The target is a small DUF3791 domain-containing protein from a bacterium of the FCB group, possibly just one domain of the full chain. The site is a largely helical surface where aromatic and aliphatic side chains lie among several aspartates, and the binder is a nanobody. All structures here are computed, and each gain or loss reflects how a prediction model judges that variant's interface, with nothing measured.

Target sequence: MDDKYKIPYINACIRAFAKRFSLSVKNAFLYLYRFKGVDFLNDFYSVEHLQSIDDAVDDLIVICKKNGGLLI

Starting nanobody: EVQLVESGGGLVQPGGSLTLSCAASGSVFEILAVAWYRQAPGKKRELVAGIKPTGKIVYMDSVKGRFTISRDNAKNSVYLQMNSLRAEDTAVYYCAARVLDESGVLRAYWGQGTLVTVSS

Structure prediction before any mutation:
């Protein structure tokens, strides 16, 4: 899989997550980093980028909650 | 520790069917996401199908309608039913999973692959 668009994609997911929960982008990133959301996007980019950004945010909510996050 | 093992590959004629299995063993608490990938000789590894953490399923266009991904959580297993096989489906097939172990650690795992050969 060509990774040249992966970083911009991850950034878009972080911004959308921030918007969903009314967080600053910094706080959204810190939450997603702590609870393995960023790791998930990096690992499963090939699956996630084929769907909408909102679908990716739904996946991030599930992953982070399973790894100790409280945002639903 | 967690290990993924693929099985079910083999030689099949065009138009035939195979079922690939991927079993997760070890300290598995929950499988959160799964995907099948394939790599033909001289080509890049490509996604075939995946099940996202929400349970939604994704297929690449070239296999849609012919392949079905499924899972059996009680057996910690993932399946790929491959129907109407074509020569271009010849590849080593890999399963990948994001697995939460019983210590609460979430990691990505890959199997070693199973060869599917579709030969006229």
């Amino acid at each position: 899989m060509d990774d040249k668009y992966k970083i911009p994609y991850i950034n878009a997911c972080i911004r959308a997550f921030a918007k969903r929960f009314s967080l600053s982008v910094k706080n959204a990133f810190l939450y997603l980093y702590r609870f393995k959301g960023v790791d998930f996007l990096n690992d499963f980019y090939s699956v996630e980028h084929l769907q909408s950004i909102d679908d990716a945010v739904d996946d991030l909510i599930v992953i982070c909650k399973k790894n100790g996050g409280l945002l639903i | 520790e967690v290990q993924l093992v693929e099985s079910g590959g083999g030689l099949v004629q065009p138009g035939g069917s195979l079922t690939l299995s991927c079993a997760a063993s070890g300290s598995v608490f929950e499988i959160l996401a799964v995907a099948w990938y394939r790599q033909a000789p001289g080509k890049k590894r490509e996604l075939v199908a995946g099940i996202k953490p929400t349970g939604k399923i994704v297929y690449m266009d070239s296999v849609k309608g012919r392949f079905t991904i499924s899972r059996d959580n009680a057996k910690n297993s993932v399946y790929l039913q491959m129907n109407s096989l074509r020569a271009e489906d010849t590849a080593v097939y890999y399963c990948a999973a994001r697995v939460l172990d019983e210590s609460g650690v979430l990691r990505a795992y890959w199997g070693q692959g199973t060869l599917v050969t579709v030969s006229s």

Numbering runs sequentially along each chain and follows no antibody scheme. In the starting model, the nanobody's CDR1 lays L32 against target I63 and K66, pairs E30 with that lysine, and rests A33 and A35 on target F44. CDR2 gathers around target D59, with a salt bridge from K52, hydrogen bonds from T54, and P53 between them. In CDR3, R98 lies across target F40 and F44, while framework residues Y37 and L47 meet the target around S46 and V47.

The first mutant is R98A/R107G, both in CDR3, and the modelled interface improves. A98 keeps the contact with target F40 and F44 but gives up the arginine's salt bridge to D43. Position 107 has no persistent partner before or after. Binder L106 trades target I63 for K36, and binder L47 loses target S46. A methyl group may suit the aromatic pair better than a long charged chain, though this mutant cannot separate the two changes. Both are kept, giving the working design.

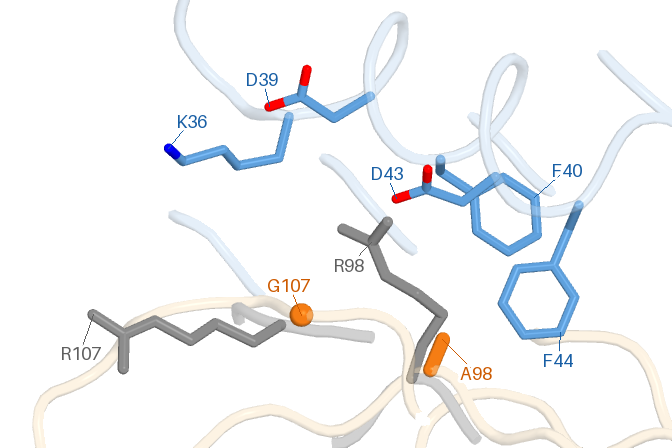
R98A/R107G with target K36, D39, F40, D43 and F44, showing old side chains in gray, new ones in orange and target residues in blue. Only one of the repeated predictions is pictured each time, with dashes for its possible hydrogen bonds; some don't hold up in repeat predictions, and the text doesn't count them.

With L32Q in CDR1, the modelled interface deteriorates. Glutamine still lies against target I63 and K66 and even adds a hydrogen bond to N67. An isoleucine and the stem of a lysine make a greasy surface, so the new bond probably fails to repay placing an amide there. L32 stays.

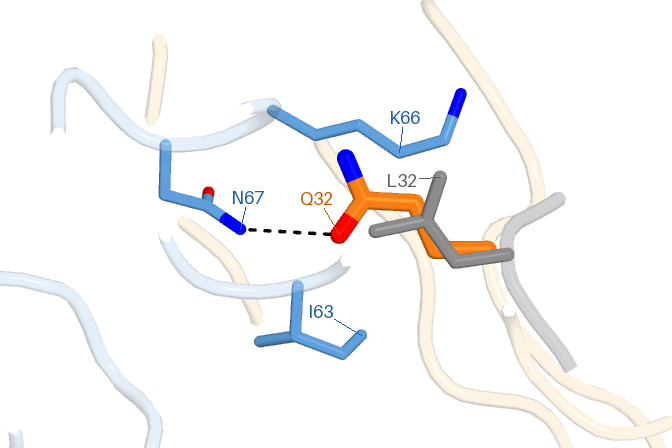
L32Q beside target I63, K66 and N67.

P53H, in CDR2, makes the modelled interface deteriorate sharply. Proline nestles among target F40, D59, V62 and I63, whereas the histidine mutant cannot be placed reliably, leaving no new contacts to read. The imidazole is plausibly too large for that space.

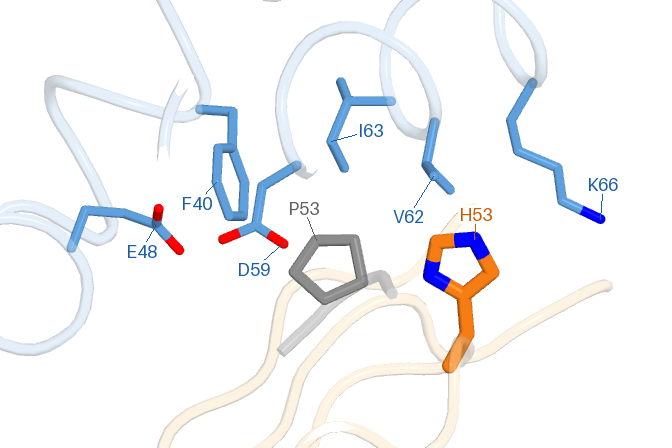
P53H laid onto the earlier design's pose, with target F40, E48, D59, V62, I63 and K66.

Next door, T54Y also brings a large deterioration. Threonine touches target D58 and D59, hydrogen-bonding to D59 through both backbone and hydroxyl. Tyrosine keeps the backbone bond and leans on D58 and V62, but loses the side-chain bond. New contacts from binder K52 to target E48 and binder K56 to target Q51 do not compensate.

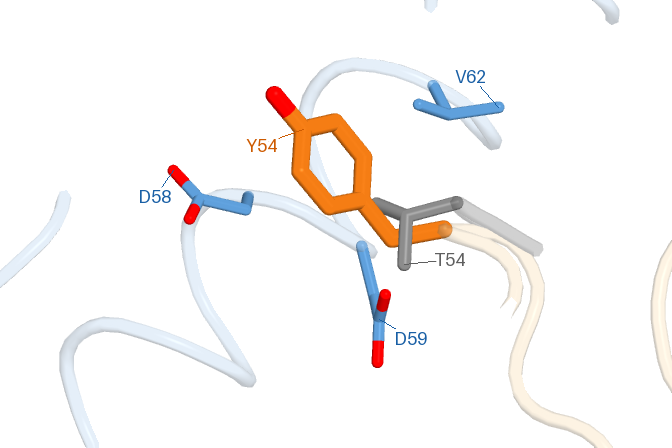
T54Y with target D58, D59 and V62.

The modelled interface deteriorates with T54G as well. Only the backbone bond to target D59 survives, without threonine's packing or hydroxyl. Since glycine cannot crowd anything, the threonine side chain seems to contribute in its own right, although a floppier loop could add to the cost.

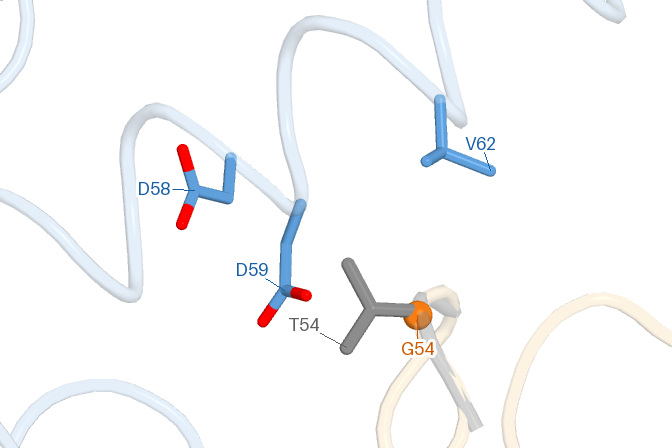
T54G beside target D58, D59 and V62.

Back at position 53, P53A causes the modelled interface to deteriorate. Alanine retains target D59, V62 and I63, and gains a backbone hydrogen bond to D59, but it no longer reaches F40. That reach, together with the rigidity of the proline ring, is probably worth more than the added bond.

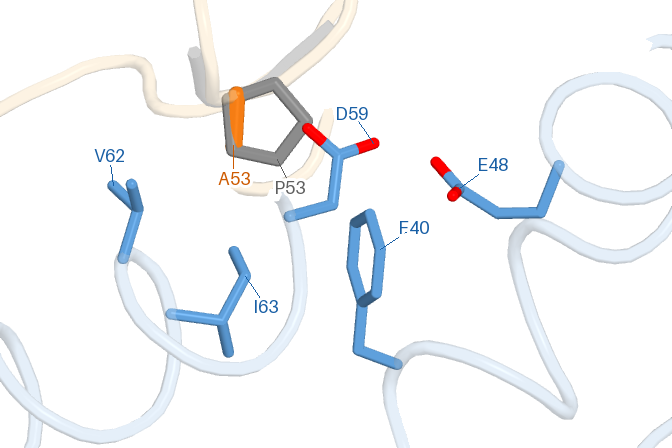
P53A among target F40, E48, D59, V62 and I63.

For P53L, the deterioration is severe. No dependable bound arrangement emerges to replace proline's fit against target F40, V62 and I63. Leucine matches those residues chemically, which suggests that size and backbone shape matter here as well as hydrophobicity.

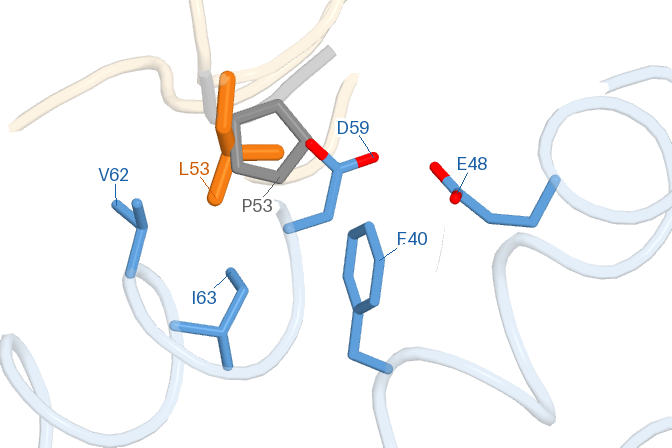
P53L with target F40, E48, D59, V62 and I63.

A98R restores the original arginine, and the modelled interface deteriorates. The salt bridge to target D43 returns and F40 and F44 remain in contact, but binder A108 loses its hold on D43. Because G107 is still present, this comparison isolates position 98 and favors alanine. Perhaps confining a flexible, charged chain on the aromatic patch costs more than the ion pair returns.

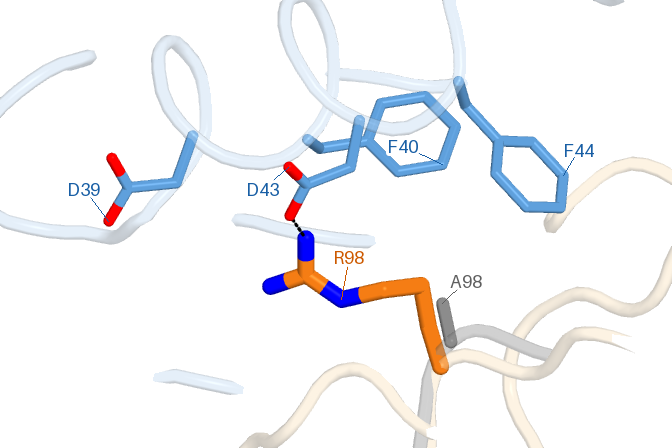
A98R near target D39, F40, D43 and F44.

A98F leaves the modelled interface essentially unchanged. The ring extends alanine's footprint from target F40 and F44 to D39, D43 and I63, and binder L47 regains target S46. There is evidently room for bulk, but covering carboxylates with a nonpolar ring may cancel the benefit of extra packing. The working design keeps A98.

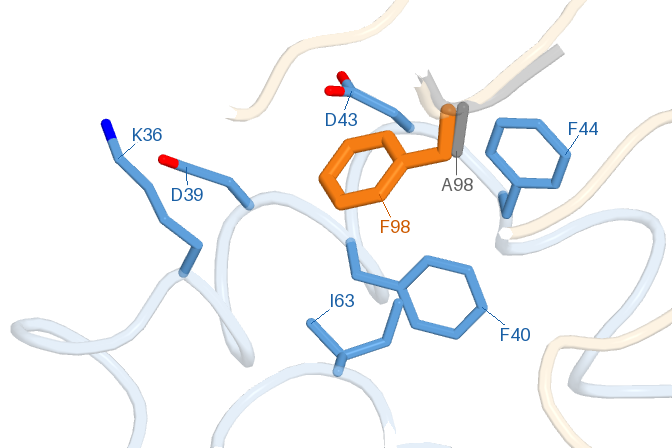
A98F with target K36, D39, F40, D43, F44 and I63.

With T54H, the modelled interface deteriorates. Histidine preserves the packing against target D58 and D59 and the backbone bond, and binder K52 picks up a salt bridge to target E48. What is missing, as with tyrosine and glycine, is the side-chain hydrogen bond to D59, making that the likeliest common cause.

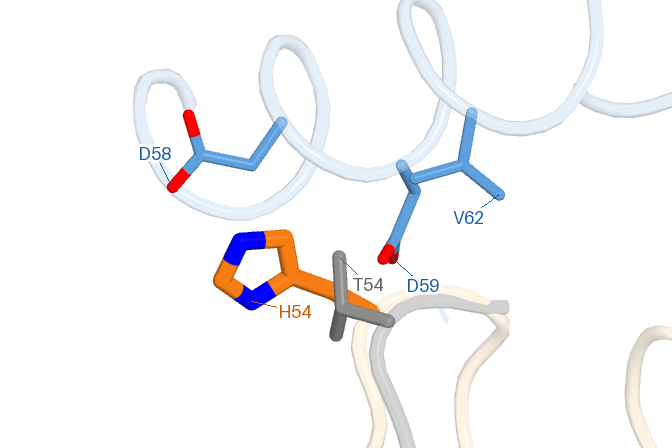
T54H next to target D58, D59 and V62.

The double mutant P53M/A98W alters CDR2 and CDR3 together, and the modelled interface deteriorates. Methionine keeps proline's partners and adds a backbone bond to target D59. Tryptophan spreads beyond target F40 and F44 to K36, D39, D43 and I63, hydrogen-bonding to D43. Binder L47, K52 and V58 gain contacts too, but L32 leaves target I63 and T54 loses its side-chain bond to target D59. The added bulk may shift the loops out of their preferred seats, though neither change can be blamed alone.

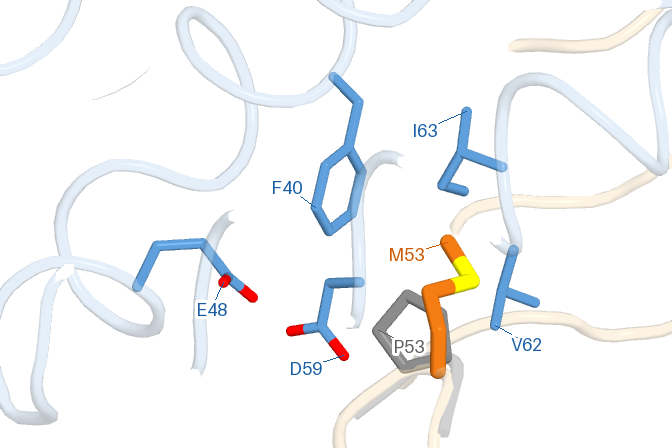
P53M among target F40, E48, D59, V62 and I63.

Trimming CDR1 with A33G makes the modelled interface deteriorate. In the working design the alanine methyl rests on target F40 and F44, while glycine makes no lasting contact. This small group appears to be useful cover for the aromatic pair, and it may also steady the loop.

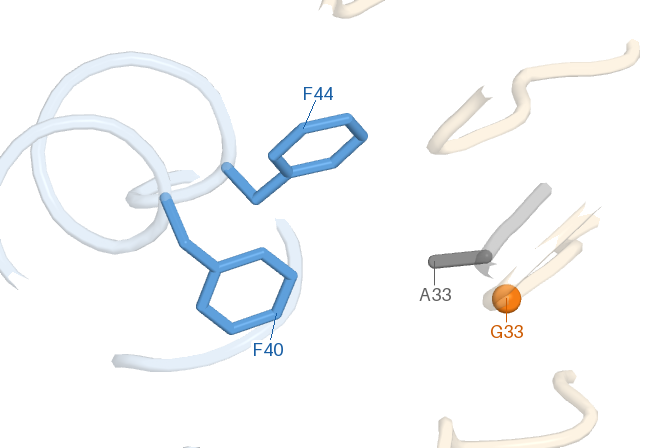
A33G beside target F40 and F44.

G104L, in CDR3, makes no appreciable difference to the modelled interface. Glycine and leucine alike only graze target N67, so the added side chain apparently has little to engage. G104 is retained.

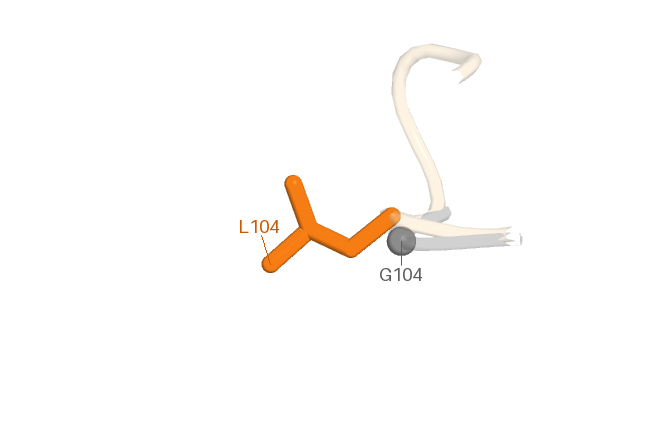
G104L, with no target residue near enough to be drawn.

The modelled interface deteriorates with V58Y in CDR2. Valine sits against target Q51, whereas tyrosine loses that contact and merely brushes L50. The larger ring probably cannot settle into the space that suits a short branched side chain.

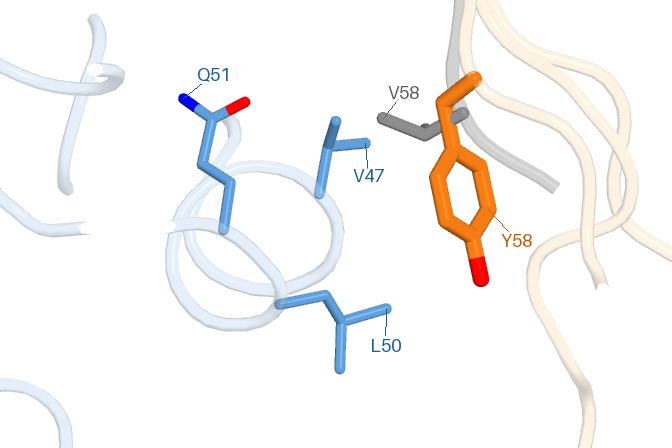
V58Y with target V47, L50 and Q51.

V34A shortens a CDR1 side chain, and the modelled interface improves. Valine has no stable target contact, alanine only skims target F44, and binder E30 loses its packing against target K66. These contacts do not explain the gain, so an indirect effect on how the loop sits is only a possibility. A34 joins the working design.

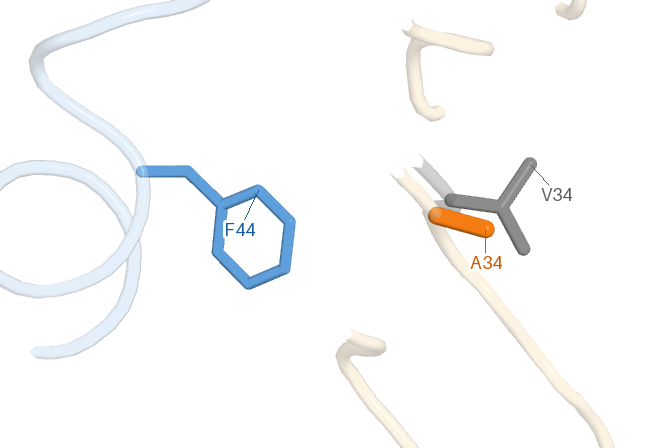
V34A near target F44.

On this background, P53R makes the modelled interface deteriorate steeply. As with histidine and leucine, the model finds no convincing placement. A long, charged side chain is presumably a poor substitute for a compact ring beside target F40, V62 and I63, even with D59 close by.

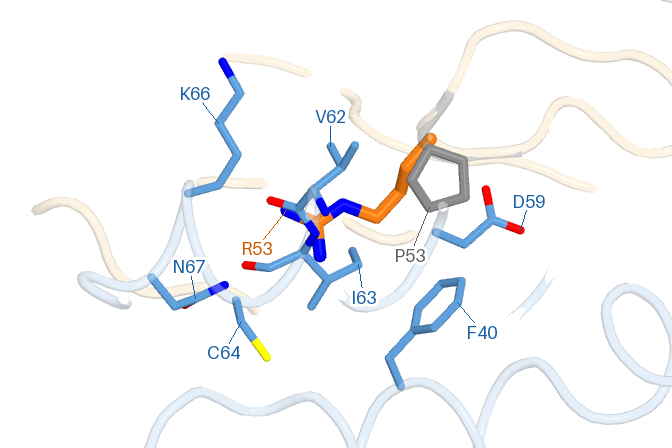
P53R with target F40, D59, V62, I63, C64, K66 and N67.

With K52T in CDR2, the modelled interface improves. Lysine lies along target V47, Q51 and D59 and forms a salt bridge to D59, while threonine simply hydrogen-bonds to that aspartate. Around it, binder L47 gains target S46, K56 settles against target D55, V58 moves from target Q51 to L50, and L106 lets go of target K36. A short donor may satisfy D59 while letting its neighbours seat better. The change is kept.

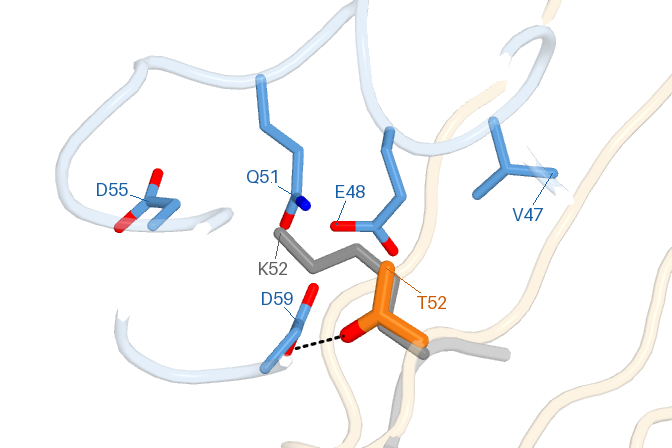
K52T with target V47, E48, Q51, D55 and D59.

The best design is therefore V34A/K52T/R98A/R107G, whose interface is confidently predicted and greatly improved over the starting model.

Final nanobody: EVQLVESGGGLVQPGGSLTLSCAASGSVFEILAAAWYRQAPGKKRELVAGITPTGKIVYMDSVKGRFTISRDNAKNSVYLQMNSLRAEDTAVYYCAAAVLDESGVLGAYWGQGTLVTVSS

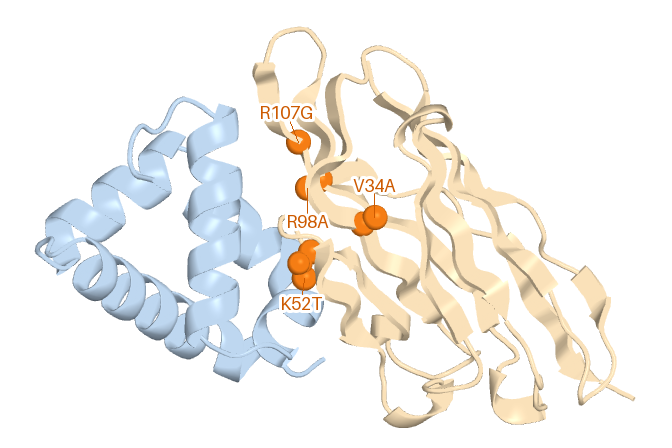
The whole final complex, with the target pale blue, the binder pale orange and side chains that differ from the start as orange spheres.

For this target, the predictions favor compact side chains fitted closely around D59 and the hydrophobic surface of F40, F44, V62 and I63. In the binder's CDR2, that means threonines at 52 and 54 hydrogen-bonding to target D59, with proline at 53, where every replacement tried fares worse. The hydrophobic surface is best served by leucine at binder position 32 and alanines at 33 and 98, although 98 also tolerates phenylalanine. Valine at 58 is preferred to tyrosine, and alanine at 34 helps for reasons the contacts leave open. Binder E30 pairing with target K66, and framework Y37 and L47 meeting target S46 and V47, round out the interface but remain untested.

The predictions argue against bulky replacements at binder positions 53, 54 and 58, glycine at 33 or 54, and a polar amide at 32. They also warn against answering the target's aspartates with long basic residues by reflex: at both 52 and 98, the modelled interface is better with a short side chain than with a salt bridge.